# Side-chain edits to a nanobody against a bacterial anti-sigma factor antagonist

The starting design was a 114-residue nanobody that sat against a largely helical face of a bacterial anti-sigma factor antagonist. Structures and binding outcomes were all computed, and none was measured. Numbering runs sequentially along each chain, without an antibody scheme.

Target: MSLQITSSQSDAGVMIKLTGTVDTKTAPDLLLKLTELDLPSLSELKVDMHEMTFMSSAGLRALLFAKQKMDQNSTLIVYGACDGVVDTIKKTGLTQAIVISEE

Starting design: QVQLQESGGGLVQAGGSLRLSCAASGSILSFIYMGWYRQAPGKQREFVAISDGESTVYAGSVKGRFTISRDNAKNTVYLQMNSLEPEDTAVYYCNVIKFLRNYWGQGTQVTVSA

Structure prediction before any mutation:
């Protein structure tokens, strides 16, 4: 299982792109990347999942971690998530913390 | 509400060791994440270590020297700090996440003298 994480930064926020799989073995890599961001200062964090093949509950917990460290007025937005990931976010109540983009 | 109480800080010479403890008022099995952050004078609070019970993640500056662990019977999480350096001097904070809630302890001072 492999996961590549790339990031880009702008005045408005940060985008991270996930390629591959977020499972129990790779979720720590995602979590570490998120801890390296200055989360309290972000107004926006975009997560591009177009090239992601699978995201486990451990991966979703890592996104929740990031949102909980961000300012309460900030936004964590997920792009390109497959139906399975979207369904899981909705069923677990994470839409309270994570915005799902239709794009 | 979750109450967190840190202990185990103090003064130690470089190369020494300390073990920090964080006792929780609620069951630690209900926490999604438990971890440690630190804040040196004049700096922002920074990540040290975090665990979800199955895996752990460490900041690069402490990896290999610090170990996070749990004792469910005592409802306590620990940070074992070895090979301490003066740059580790900071107030260390226990932090937990319980679903949509983020809780902090009051902090314990660690001072590492050259």
């Amino acid at each position: 299982m492999s996961l590549q994480i790339t990031s880009s930064q702008s005045d408005a926020g940060v985008m991270i792109k996930l390629t591959g799989t977020v499972d129990t073995k790779t979720a720590p890599d995602l979590l570490l990347k998120l801890t390296e961001l200055d989360l309290p200062s972000l107004s926006e964090l975009k997560v591009d999942m177009h090239e992601m093949t699978f995201m486990s509950s451990a991966g979703l917990r890592a996104l929740l971690f990031a949102k909980q460290k961000m300012d309460q007025n900030s936004t964590l937005i997920v792009y390109g998530a497959c139906d399975g990931v979207v369904d899981t976010i909705k069923k677990t109540g994470l839409t309270q913390a994570i915005v799902i983009s239709e794009e | 509400q979750v109450q967190l109480q840190e202990s185990g800080g103090g003064l130690v010479q470089a190369g020494g060791s300390l073990r920090l403890s964080c006792a929780a008022s609620g069951s630690i099995l209900s926490f999604i994440y438990m971890g440690w952050y630190r804040q040196a004078p004049g700096k922002q609070r920074e990540f040290v270590a975090i665990s979800d019970g199955e895996s752990t993640v460490y900041a690069g500056s402490v990896k290999g020297r610090f170990t996070i662990s749990r004792d469910n019977a005592k409802n306590t999480v620990y940070l074992q700090m070895n090979s301490l350096e003066p740059e580790d001097t900071a107030v260390y904070y226990c932090n937990v996440i319980k679903f949509l809630r983020n809780y902090w302890g009051q902090g314990t001072q660690v001072t590492v003298s050259a």

The binder's CDR1 and CDR2 covered a hydrophobic patch formed by target Pro28, Leu31, Leu32 and Phe65, and binder Asp52 made a salt bridge with target Arg61. CDR3 lay over target Phe65, Gln68, Lys69 and Gln96, while framework Tyr37 and Phe47 rested on target Lys69 and Thr35, respectively. Each mutant was built from, and compared with, the running best.

## I97Q

Binder Ile97, in CDR3, packed against target Phe65 and Gln68. On this prediction, I97Q would make binding no different, and it was not kept. Glutamine traded the Phe65 contact for a hydrogen bond to target Lys69. Binder Trp104 also reached Lys69, but the Asp52 salt bridge disappeared, so gains and losses may have cancelled.

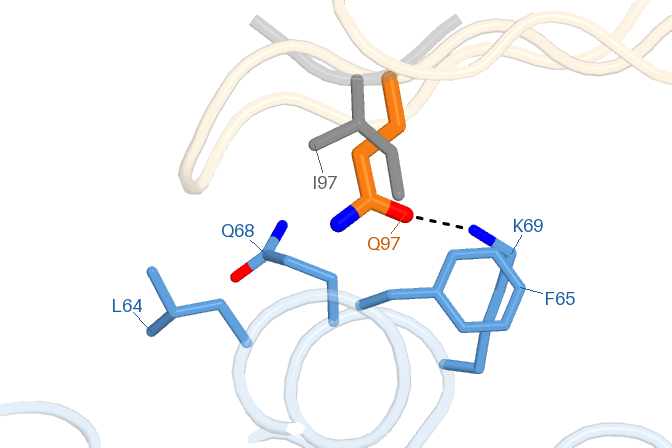
I97Q, with the old side chain in gray, the new one in orange, and target Phe65, Gln68 and Lys69 in blue. These views use one predicted model apiece and draw its polar contacts as dashes; the text goes by what most predictions agree on, which may be fewer bonds.

## D52Y/E54H

In CDR2, Asp52 paired with target Arg61, and Glu54 grazed target Thr24 and Arg61. The predicted effect of D52Y/E54H on binding was strongly negative. The mutant could not be placed reliably. Removing two acids beside an arginine was a plausible cause, though their effects were not separable.

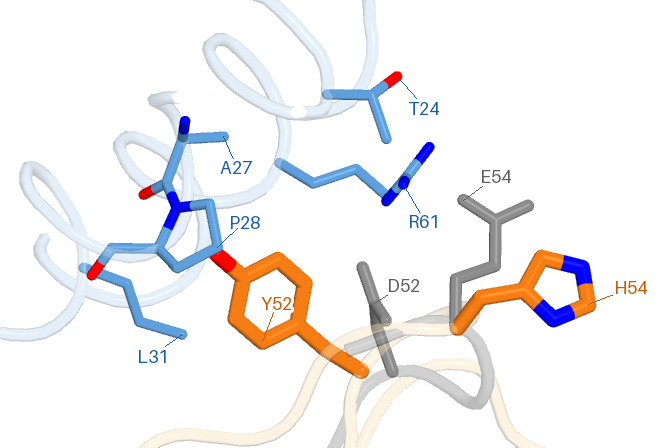
D52Y/E54H laid onto the earlier pose, near target Thr24 and Arg61.

## N102Y

Asn102, in CDR3, hydrogen-bonded to target Lys69 and the backbone of target Gln68. Swapping in tyrosine was predicted to leave a weaker binder. Its position on the target was uncertain; the ring probably could not reproduce the short amide's bonds.

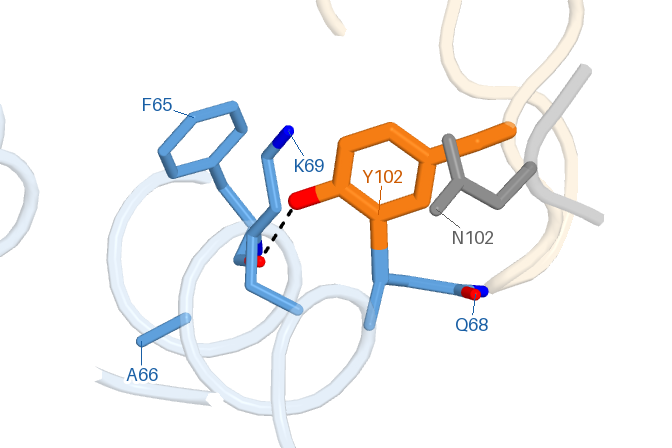
N102Y beside target Gln68 and Lys69.

## I97Q/F99G

Ile97 lay on target Phe65 and Gln68, while Phe99 brushed target Leu64, Gln68 and Thr92. When modeled, I97Q/F99G appeared to impair binding, and no dependable complex emerged. Because I97Q alone had been neutral, suspicion fell on F99G, which removed a hydrophobic ring and may have loosened CDR3.

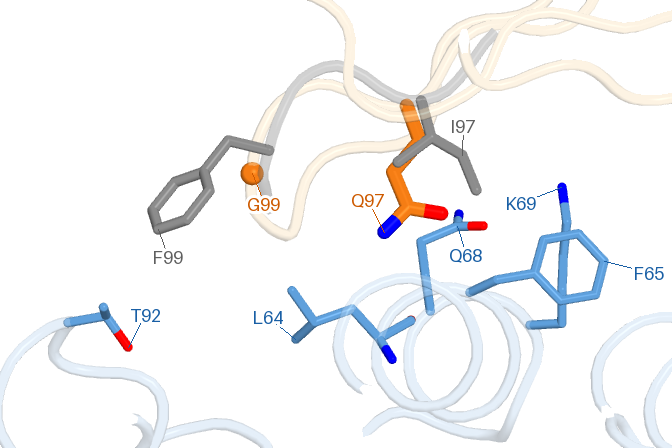
I97Q/F99G near target Leu64, Phe65, Gln68 and Thr92.

## S55W

Ser55, in CDR2, made only glancing contact with target Pro28. S55W in the binder was expected to lower affinity. The binding mode was unresolved, but the indole may have been too large for this edge of the patch.

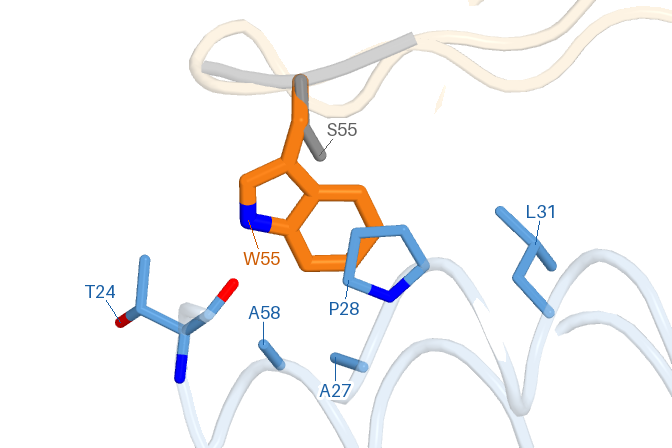
S55W near target Ala27, Pro28 and Leu31.

## I97F

This edit put an aromatic ring where Ile97 met target Phe65 and Gln68. In the computation, I97F appeared to compromise binding. No trustworthy arrangement was found, perhaps because the site accommodated a rigid ring less easily than isoleucine or glutamine.

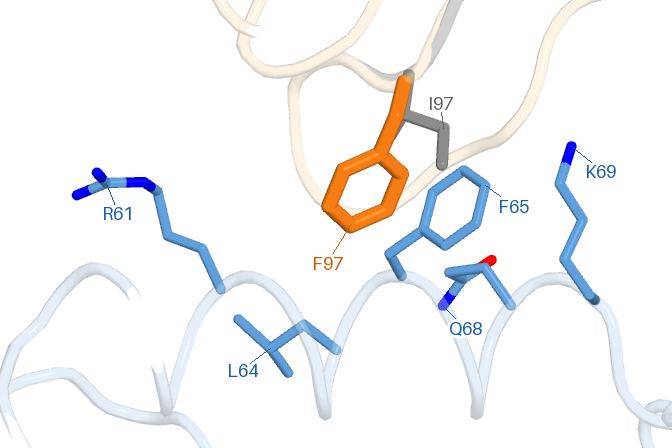
I97F beside target Phe65 and Gln68.

## N102H

Histidine replaced Asn102, the hydrogen-bond partner of target Gln68 and Lys69. On this prediction, N102H would make binding much weaker, and the mutant's placement was doubtful. Together with N102Y, this suggested that hydrogen-bonding ability did not suffice when carried on a ring. The starting design remained the running best.

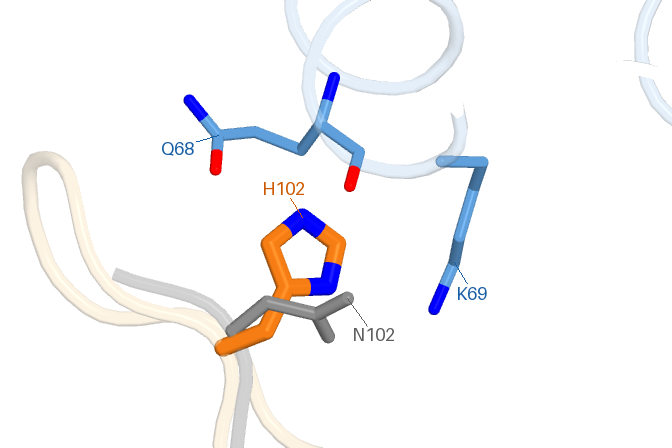
N102H laid onto the earlier pose, beside target Gln68 and Lys69.

## Y33M/S55F

Tyr33, in CDR1, packed against target Leu31, Arg61 and Phe65 and hydrogen-bonded to the backbone of target Ala62; Ser55 skimmed target Pro28. The computed effect of Y33M/S55F on binding was positive, and the mutant became the running best.

Met33 kept the packing without the hydrogen bond. Phe55 covered target Ala27, Pro28 and Leu31, and binder Phe47 gained contact with target Leu32. Wider hydrophobic coverage probably helped, with phenylalanine fitting where tryptophan may not have, but neither edit was tested alone.

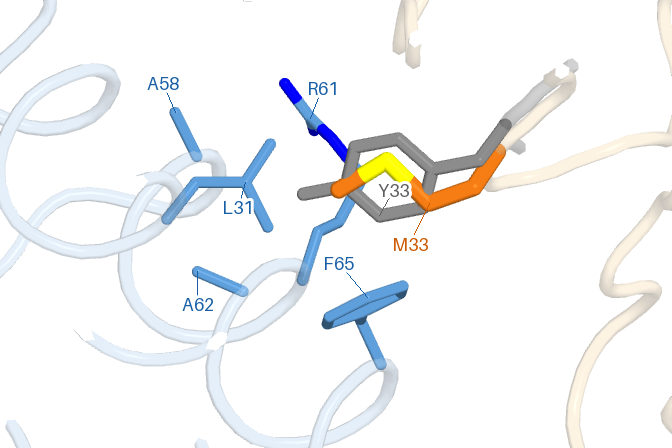
Y33M among target Leu31, Arg61, Ala62 and Phe65.

## G53L

Gly53, in CDR2, had no persistent contact with the target. Swapping in leucine was predicted to give a much stronger binder, and G53L was carried forward. Leu53 packed against target Arg61, and binder Glu54 gained a hydrogen bond to target Thr24. Leucine likely covered the arginine's aliphatic stem and steadied the loop, leaving the charged tip available to the neighboring acids.

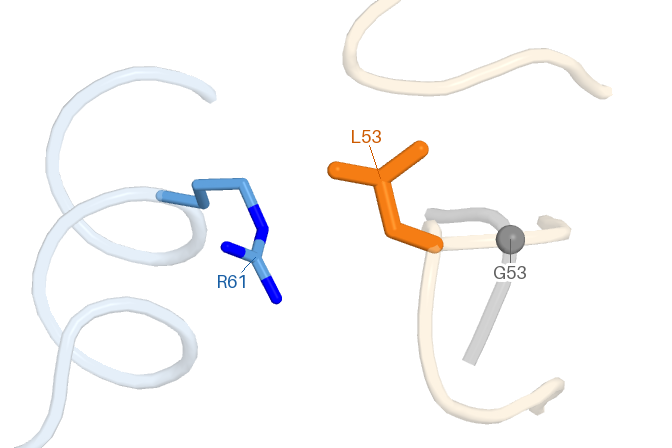
G53L beside target Arg61.

## M33E/N102L

Met33 sat among target Leu31, Arg61 and Phe65, and Asn102 bonded to target Gln68 and Lys69. In the model, M33E/N102L appeared to impair binding severely, and no reliable complex formed. Either edit could have been responsible: one put charge into a mostly hydrophobic site, and the other removed a polar partner of the lysine.

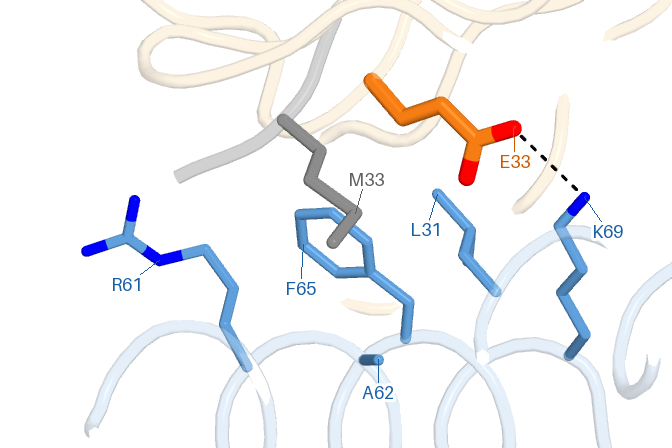
M33E among target Leu31, Arg61 and Phe65.

## E54D/F55R/N95D/I97M

Glu54 engaged target Thr24 and formed a salt bridge with target Arg61, while Phe55 covered target Ala27, Pro28 and Leu31. In CDR3, Asn95 hydrogen-bonded to target Lys69, and Ile97 rested on target Phe65 and Gln68. E54D/F55R/N95D/I97M was expected to lower affinity sharply.

The shorter Asp54 scarcely reached its partners. Arg55 bonded to the Thr24 backbone and retained Pro28, but both it and binder Ile50 lost Leu31. Asp95 formed a salt bridge with Lys69, and Met97 added target Leu64. The CDR2 losses may have outweighed these gains, though no edit was isolated.

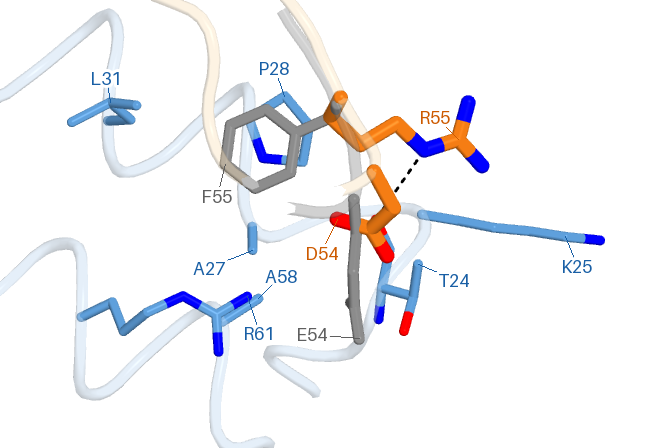
F55R/E54D near target Thr24, Pro28, Leu31 and Arg61.

## T56N/I97L/R101G/N102D

Thr56, in CDR2, made no lasting target contact. Ile97 touched target Phe65 and Gln68, Arg101 grazed Gln68, and Asn102 bonded to Gln68 and target Lys69. Computationally, T56N/I97L/R101G/N102D appeared to boost binding, and it became the running best.

Asp102 formed a salt bridge with Lys69, and Leu97 preserved the existing packing; Asn56 and Gly101 added no contacts. The backbone of binder Phe99 gained a hydrogen bond to Gln68, while binder Leu100 slipped away from target Gln96. A short acid plausibly suited the lysine, but credit belonged to the set.

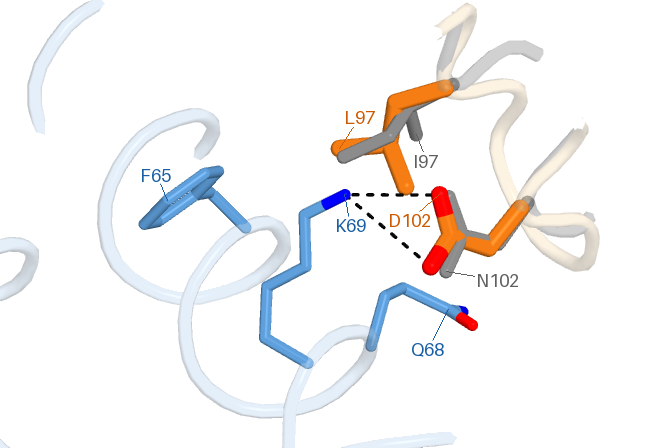
I97L/N102D beside target Phe65, Gln68 and Lys69.

## L29E

Leu29, in CDR1, did not engage the target. On this prediction, L29E would leave binding about the same, and it was not kept. Glutamate also found no partner, consistent with a position outside the interface.

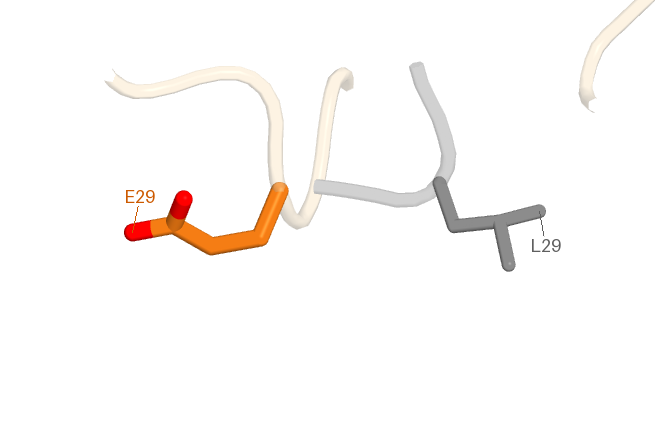
L29E, with the old binder laid onto the new pose and no target residue close enough to draw.

## L29E/S30I

Neither Leu29 nor its neighbor Ser30 held a regular target contact. The predicted effect of L29E/S30I on binding was neutral, and the running best stood. Both new side chains stayed clear of the target, which probably explained the tolerance.

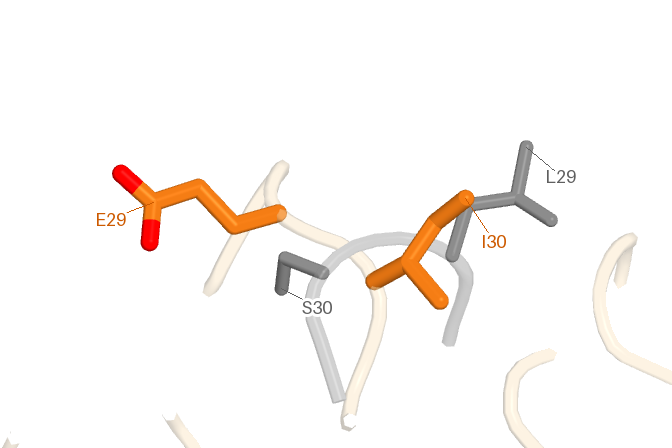
L29E/S30I, with the old binder laid onto the new pose and no target residue close enough to draw.

## D52V/L97W/F99Y/L100E

Asp52 paired with target Arg61, and Leu97 lay on target Phe65 and Gln68. Phe99 now packed against target Leu64, Gly93, Leu94 and Gln96, while Leu100 brushed Gln68 and Gln96. Swapping in D52V/L97W/F99Y/L100E was predicted to leave a much weaker binder, with no well-defined placement. The lost salt bridge and another ring at position 97 were plausible but inseparable causes.

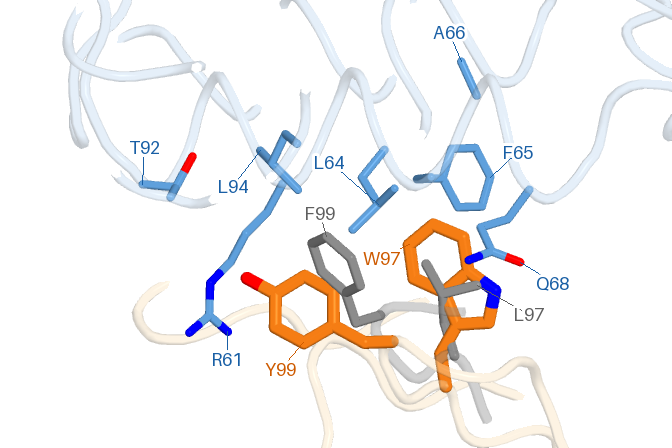
F99Y/L97W near target Leu64, Phe65, Gln68 and Leu94.

## D52G

This edit removed the Asp52 side chain that paired with target Arg61. When modeled, D52G appeared to impair binding greatly, and it was not kept. Glycine made no steady contact, binder Glu54 lost its own bridge to Arg61, and binder Met33 lost target Phe65. Asp52 therefore seemed to organize its surroundings as well as supply charge, since I97Q had lost the bridge but kept the aspartate without a net penalty.

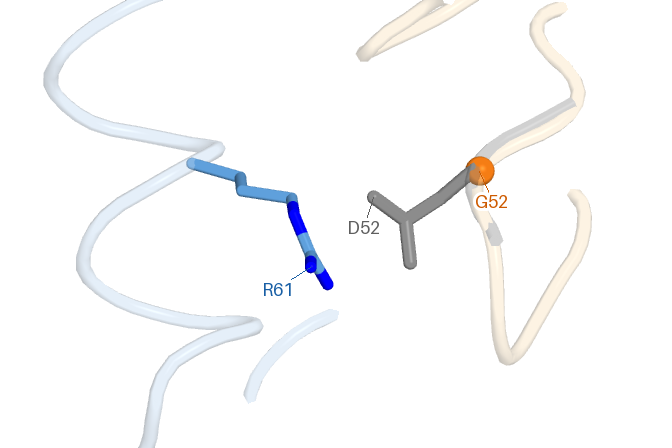
D52G beside target Arg61.

## The resulting design

The best design carried Y33M/G53L/S55F/T56N/I97L/R101G/N102D. It had a confidently modeled interface and was predicted to bind far better than the starting design.

Final design: QVQLQESGGGLVQAGGSLRLSCAASGSILSFIMMGWYRQAPGKQREFVAISDLEFNVYAGSVKGRFTISRDNAKNTVYLQMNSLEPEDTAVYYCNVLKFLGDYWGQGTQVTVSA

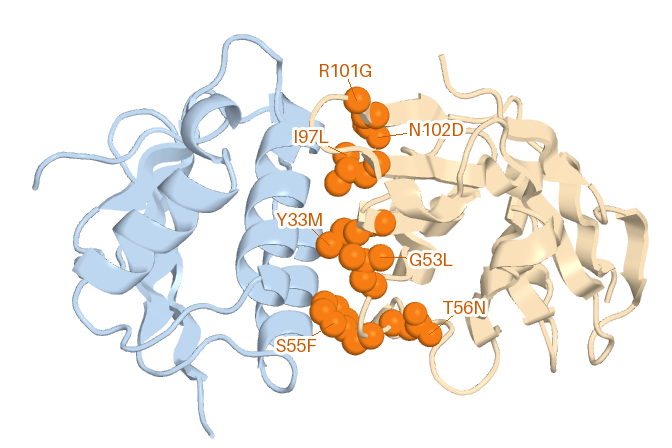
The final complex, with the target in pale blue, the binder in pale orange and the changed side chains as orange spheres.

## What the predictions favored

At target Arg61, the predictions favored acids at binder positions 52 and 54, with leucine at 53 packed alongside. Single edits gave the firmest support to Asp52 and Leu53. The patch spanning target Ala27, Pro28, Leu31, Leu32 and Phe65 favored hydrophobic cover from binder Met33, Phe47, Ile50, Phe55 and Val57.

In CDR3, short polar side chains, Asn95 and Asp102, suited target Lys69. A medium-sized, nonaromatic residue suited position 97, and Phe99 covered target Leu64 and Leu94. Binder positions 29 and 30 tolerated change without benefit.

The predictions argued against removing Asp52, placing rings at 97 or 102, and using tryptophan at 55. Less certainly, because the evidence came from combined edits, they also disfavored charge at 33 or 55, a shorter acid at 54 and glycine at 99.